# Design review: an antibody Fv against an EthD family reductase

Target, an EthD family reductase from Actinomycetota: MIKIVALLKRRPDVTLEQFCSYYEHHHAALFARSIPPDVAAAVKHYVQNHAVRLGRSTSDPPYDCVTEIGFDDLAGMQRWTNWYLGEDGKVLRDDEETFMDTGARVVIVTDERNIGVNR

Starting Fv: VH: EVQLVESGGGLVQPGGSLRLSCAASGFTFSKYYMNWVRQAPGKGLEWVSWINHNGSKKYYADSVKGRFTISRDNAKNSLSLQMNSLRDEDTAVYYCARFRRGPFENGEGVWGQGTTVTVSS VL: DIQMTQSPSSVSASVGDRVTITCRASQGIDDRLAWYQQKPGKAPKFLIYAASNLESGVPSRFSGSGSGTDFTLTISSLQPEDFATYYCLQLMSGSHTFGGGTKVEIK

Folding the sequences together gives this model.
Amino acid sequence: MIKIVALLKRRPDVTLEQFCSYYEHHHAALFARSIPPDVAAAVKHYVQNHAVRLGRSTSDPPYDCVTEIGFDDLAGMQRWTNWYLGEDGKVLRDDEETFMDTGARVVIVTDERNIGVNR
Amino acid sequence: EVQLVESGGGLVQPGGSLRLSCAASGFTFSKYYMNWVRQAPGKGLEWVSWINHNGSKKYYADSVKGRFTISRDNAKNSLSLQMNSLRDEDTAVYYCARFRRGPFENGEGVWGQGTTVTVSS
Amino acid sequence: DIQMTQSPSSVSASVGDRVTITCRASQGIDDRLAWYQQKPGKAPKFLIYAASNLESGVPSRFSGSGSGTDFTLTISSLQPEDFATYYCLQLMSGSHTFGGGTKVEIK
Repeated sequence: MIKIVALLKRRPDVTLEQFCSYYEHHHAALFARSIPPDVAAAVKHYVQNHAVRLGRSTSDPPYDCVTEIGFDDLAGMQRWTNWYLGEDGKVLRDDEETFMDTGARVVIVTDERNIGVNR
Repeated sequence: EVQLVESGGGLVQPGGSLRLSCAASGFTFSKYYMNWVRQAPGKGLEWVSWINHNGSKKYYADSVKGRFTISRDNAKNSLSLQMNSLRDEDTAVYYCARFRRGPFENGEGVWGQGTTVTVSS
Repeated sequence: DIQMTQSPSSVSASVGDRVTITCRASQGIDDRLAWYQQKPGKAPKFLIYAASNLESGVPSRFSGSGSGTDFTLTISSLQPEDFATYYCLQLMSGSHTFGGGTKVEIK
């Protein structure tokens, strides 16, 4: 599976609680209603991995969320990328500026290798 | 108390330059996006420019692009607007502003009192 | 740039009247719209954020509605202190754009 892996940081004027709630509920809802059916069909996996805060530590984790968007192949990923970076994806990119420090975001395209654990 | 105080306005000839400053107090300046807005005499409001929290992103209205430069000094809690190649149509009251950019309750909108720029021969 | 068409440009109204002001965006802006009030010689005052949320200290007679391209500011019962010029502002991630303004005058 080809996966886009995005490492996200919140804006400094947004609390962690606001970021997590907005991303999971508001931004995800916007994603769902904005994505065209043909692009949606290419997305086989969409997961938000919100960073876990261990205890009451004062150190922030390096990122607030790791998002995975998975596709069967590079053609599916390119269909998503063409939409997301095009004019019709601007509504999502603009919404990201509401809660996300987009200048700190790291994006990696990966080829997922599923290593089985038996027994 | 959250405050924004503009300074540096004045009379300048066409083709001249001015640097506007905005002093911020009462909030953690380095967390917030900042804006310049202007209003020509008897006219409506015109957005001029914004800068993000650390200065890595800047955006300008087409009417000022290439002539104006927005900047910030987070150590001094100051916002600046360098205005070059000034024209008669740049005559306005210039406001420093912090906009509320989303549904979050933190970071209420704040305007300064304005500083007047007059460009005339 | 996203164009903001604000109407009417002016309205004459009496105390107690319901006043409705509209803004239309040239493309979808979701809820990224604010409303401002400005009196002569003063800086603008913030009224509404995210299309429908009242800023702290704004009277409940003000309300905002809309999403996408069509937005409305309503003053349910006009008061003497509400005679002012009102502006909408779109706040997408690129350029920002004010509407042309609506002057509300006493009659």

The site combines loop residues R11 to V14 and D101 with helical residues including Q18, Y22, V91, D94, D95, E97, T98 and F99. Binder residues are marked HC (heavy chain) or LC (light chain) and numbered sequentially along each chain; unmarked residues are the target's. All structures and outcomes here are computed, with no affinity measurements behind them.

## 1. LC R32->N

The modelled interface deteriorates sharply with LC R32->N. This CDR-L1 arginine forms a salt bridge with D95 and hydrogen-bonds to Y22 and T98. Asparagine is shorter and neutral, so it probably cannot do the same, though the variant cannot be placed reliably. The start remains the running best.

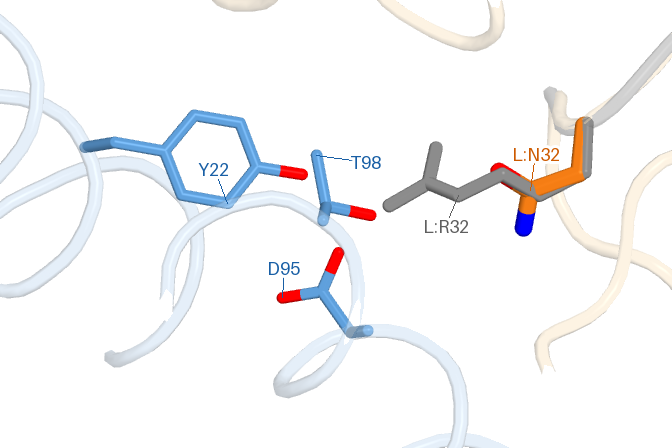
LC R32->N overlaid on the earlier pose, with the old side chain gray, the new one orange, and target Y22, D95 and T98 blue. The close-ups each come from a single predicted structure, whose polar contacts are dashed; the discussion ignores those that don't recur across predictions.

## 2. LC M92->F

LC M92->F improves the modelled interface and becomes the running best. In CDR-L3, methionine lies against D94, whereas phenylalanine meets V91, plausibly a better partner for a hydrophobic side chain. Other shifts may contribute: HC W50 settles against E97 and HC R101 no longer sits near the like-charged R11, although LC S93 lets go of D94.

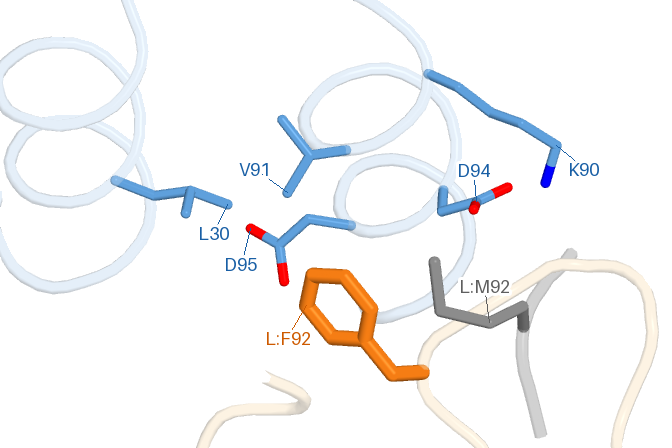
LC M92->F with target L30, V91 and D94.

## 3. HC Y32->F/R101->P/E105->K

With HC Y32->F/R101->P/E105->K the modelled interface improves, and all three swaps carry forward. Either ring at HC 32 rests on D13. In CDR-H3, proline trades the arginine's contacts with E97 and the D94 backbone for packing against D13, and may stiffen the loop. HC 105 only grazes Q18 before and after. No single swap can take the credit.

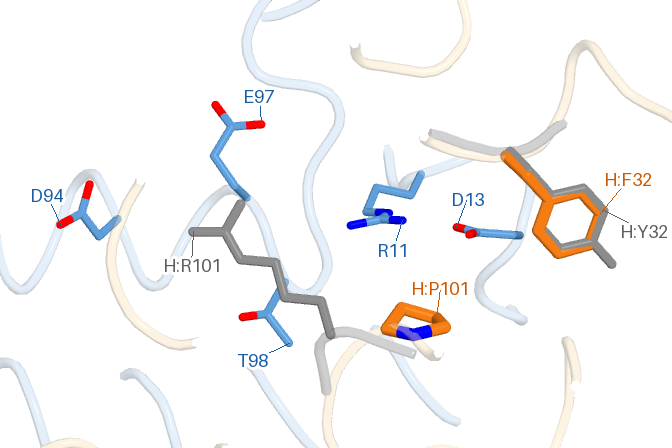
HC Y32->F/R101->P with target D13, D94 and E97.

## 4. HC Y33->N

Under HC Y33->N the modelled interface deteriorates, so tyrosine stays. This CDR-H1 residue packs against R11 and hydrogen-bonds to E97. Asparagine hardly reaches R11 and misses E97, apparently too short to span the two.

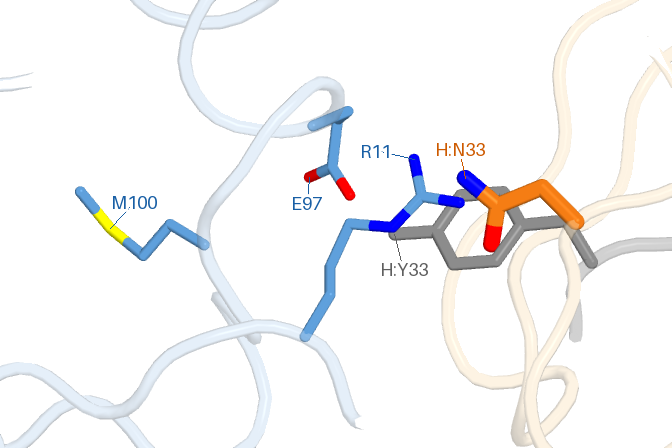
HC Y33->N with target R11, E97 and M100.

## 5. LC R32->N

Repeated on the current running best, LC R32->N makes the modelled interface deteriorate and is dropped. The salt bridge to D95 and hydrogen bonds to Y22, H26 and T98 give way to a faint touch on T98. Arginine's reach and charge appear to matter in both backgrounds.

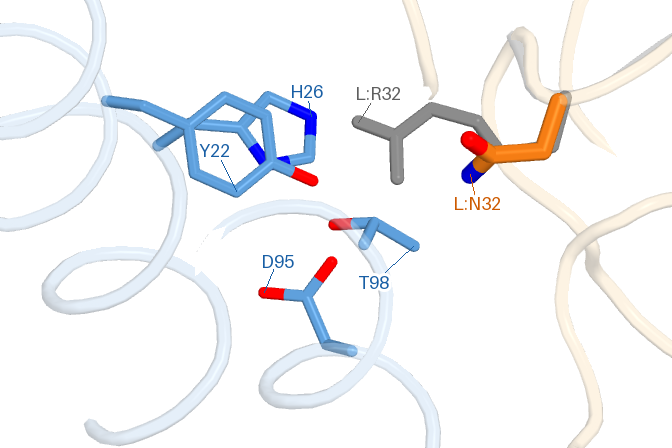
LC R32->N with target Y22, H26, D95 and T98.

## 6. HC F32->Y/HC K105->W/LC G94->H

The modelled interface deteriorates with HC F32->Y/HC K105->W/LC G94->H, and none is kept. Tyrosine loosens the contact with D13, and tryptophan finds no stable partner. Histidine packs and hydrogen-bonds with D94, where glycine offers only a backbone bond. Elsewhere, hydrogen bonds from HC Y33 to E97 and from LC D30 to H26 disappear. These losses may outweigh the gain, but the responsible swap is unclear.

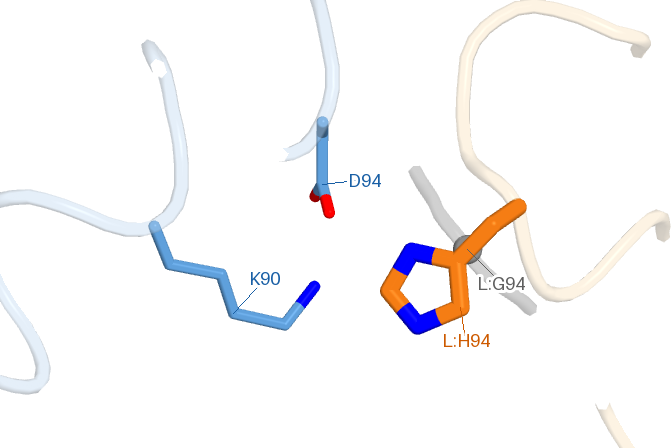
LC G94->H with target K90 and D94.

## 7. HC F104->L

HC F104->L causes a large deterioration in the modelled interface and is discarded. The CDR-H3 phenylalanine nestles among V14, Q18, Y22, T98 and F99, while leucine keeps only V14 and Q18. Hydrophobicity alone seems insufficient without the ring's size and flat shape.

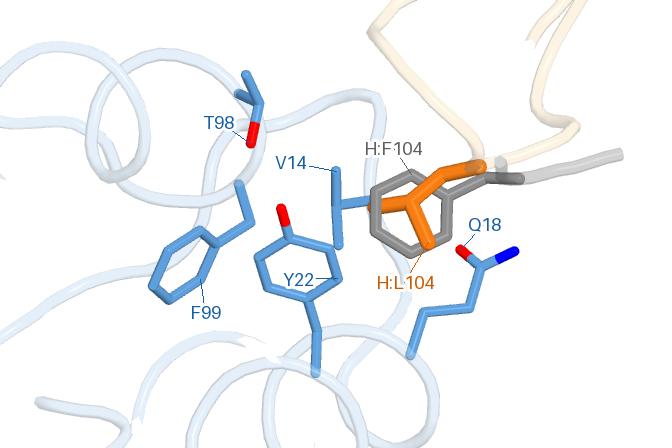
HC F104->L with target V14, Q18, Y22, T98 and F99.

## 8. HC N106->R

After HC N106->R the modelled interface deteriorates markedly, leaving the running best unchanged. Asparagine hydrogen-bonds to Q18 and the D13 backbone; arginine instead lies against T15. HC F104 also loses its packing on T98, and LC R32 its hydrogen bond there, suggesting that the longer side chain disturbs the surrounding fit.

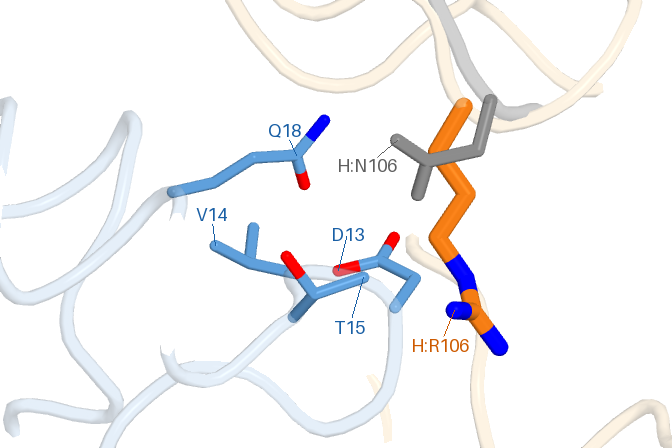
HC N106->R with target D13, T15 and Q18.

## 9. HC K31->R/Y33->S/P103->G

Combining HC K31->R/Y33->S/P103->G makes the modelled interface deteriorate steeply, and the variant is set aside. Arginine keeps the P12 contact and adds bonds to the backbone of P12 and D13. Serine hydrogen-bonds to R11 but gives up the tyrosine's packing and E97 bond, while glycine loses the proline's contact with Y22. The salt bridge from LC R32 to D95 also goes. The new bonds seemingly cannot compensate, though the swaps' effects cannot be separated.

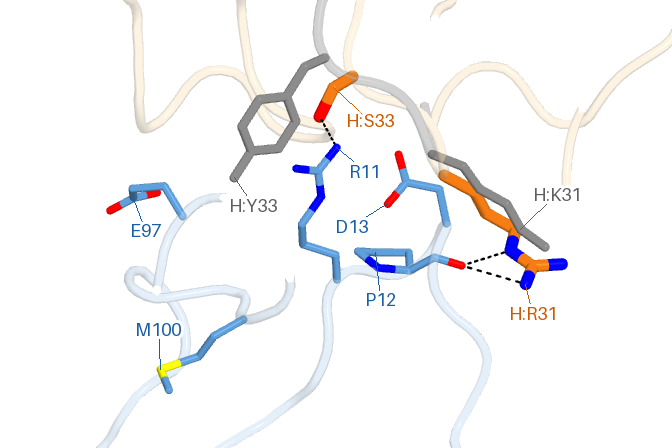
HC K31->R/Y33->S with target R11, P12, D13 and E97.

## 10. HC K31->M/H53->K/N106->Y

The modelled interface deteriorates severely with HC K31->M/H53->K/N106->Y, so the running best stands. Beforehand, HC K31 and HC H53 both touch P12, the histidine bonds to D101, and HC N106 bonds to D13 and Q18. The variant has no dependable placement, so new contacts cannot explain the result.

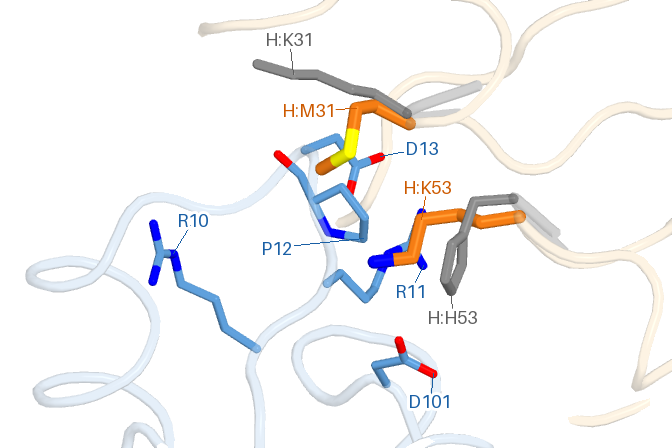
HC K31->M/H53->K overlaid on the earlier pose, with target R11, P12 and D101.

## 11. HC F104->S

A large deterioration of the modelled interface follows HC F104->S, and phenylalanine is retained. Serine bonds to the D13 backbone but forfeits all the ring's packing, and HC N106 loses Q18. As with leucine, the likely cost is an underfilled pocket.

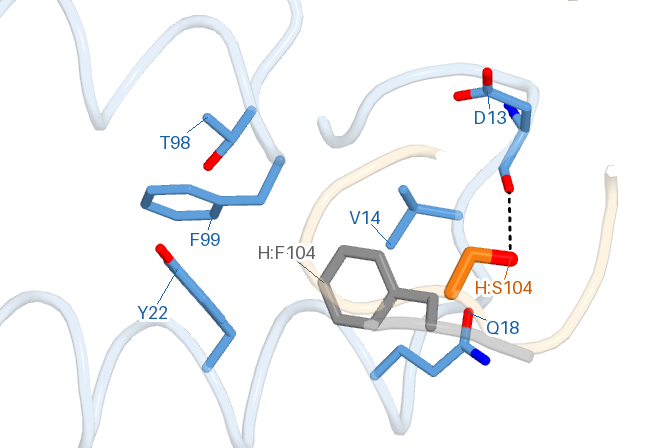
HC F104->S with target D13, V14, Q18, Y22, T98 and F99.

## 12. LC G94->A

With LC G94->A the modelled interface improves, giving a new running best. Alanine preserves the backbone hydrogen bond to D94 and adds packing there, perhaps also steadying CDR-L3. The packing of LC R32 shifts from Y22 to T98. The gain comes despite a lost salt bridge between HC K57 and E97.

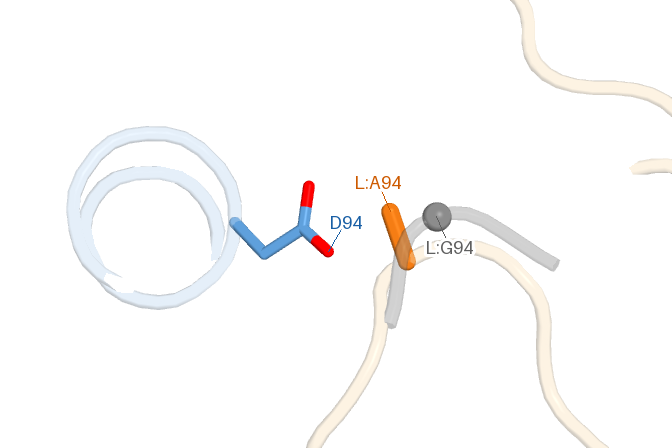
LC G94->A with target D94.

## 13. HC Y33->N/HC N106->G/LC R32->K

Under HC Y33->N/HC N106->G/LC R32->K the modelled interface deteriorates greatly, and nothing carries forward. The original side chains hydrogen-bond, respectively, to E97, to D13 and Q18, and to Y22 and T98. Lysine keeps arginine's charge but lacks its branched hydrogen-bonding group. With three swaps and no trustworthy pose, whether lysine alone would serve remains open.

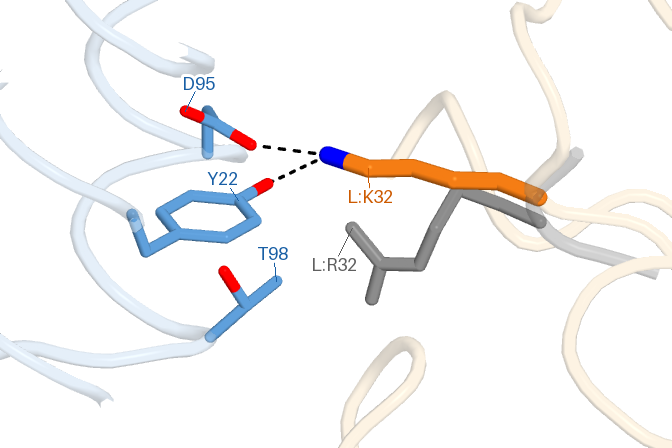
LC R32->K with target Y22, D95 and T98.

## 14. HC G107->Q

HC G107->Q makes the modelled interface deteriorate and is not kept. Glycine has no lasting target contact, while glutamine packs against D13 and bonds to its backbone. However, HC P101 and HC N106 lose their own D13 contacts, so the newcomer probably competes with its neighbours.

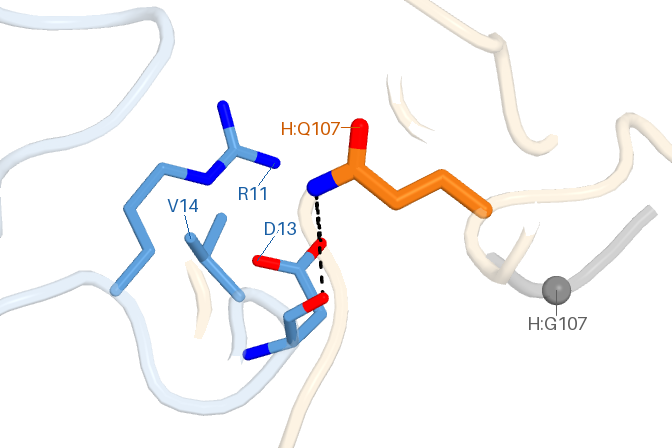
HC G107->Q with target R11, D13 and V14.

## The resulting design and what the predictions favor

Variant 12 is the overall best, carrying HC Y32->F/R101->P/E105->K and LC M92->F/G94->A. Its modelled interface is confidently predicted and greatly improved over the start.

Final Fv: VH: EVQLVESGGGLVQPGGSLRLSCAASGFTFSKFYMNWVRQAPGKGLEWVSWINHNGSKKYYADSVKGRFTISRDNAKNSLSLQMNSLRDEDTAVYYCARFRPGPFKNGEGVWGQGTTVTVSS VL: DIQMTQSPSSVSASVGDRVTITCRASQGIDDRLAWYQQKPGKAPKFLIYAASNLESGVPSRFSGSGSGTDFTLTISSLQPEDFATYYCLQLFSASHTFGGGTKVEIK

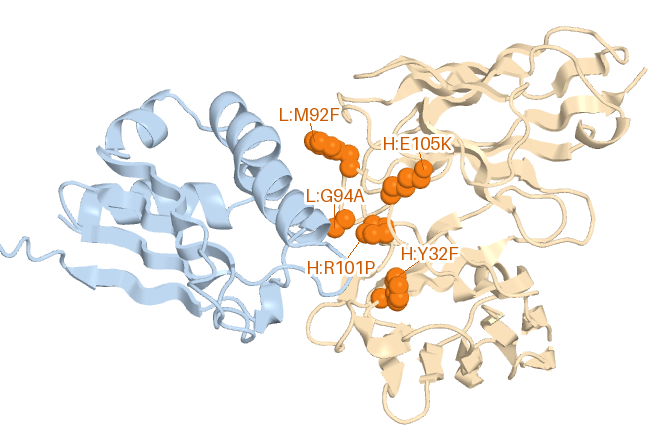
The final complex, with the target pale blue, the binder pale orange, and side chains that differ from the start as orange spheres.

The predictions favor four anchors. HC 104 calls for an aromatic ring among V14, Y22 and F99, and HC 106 for a short amide bonding to Q18 and the D13 backbone. Tyrosine at HC 33 spans R11 and E97, while arginine at LC 32 links D95, Y22 and T98.

Around these, the models prefer phenylalanine at LC 92 against V91 and alanine at LC 94 against D94. HC F32, HC P101 and HC K105 are supported only as a group. The predictions argue against shrinking the anchors, trading their packing for isolated hydrogen bonds, or adding long side chains at HC 106 and HC 107.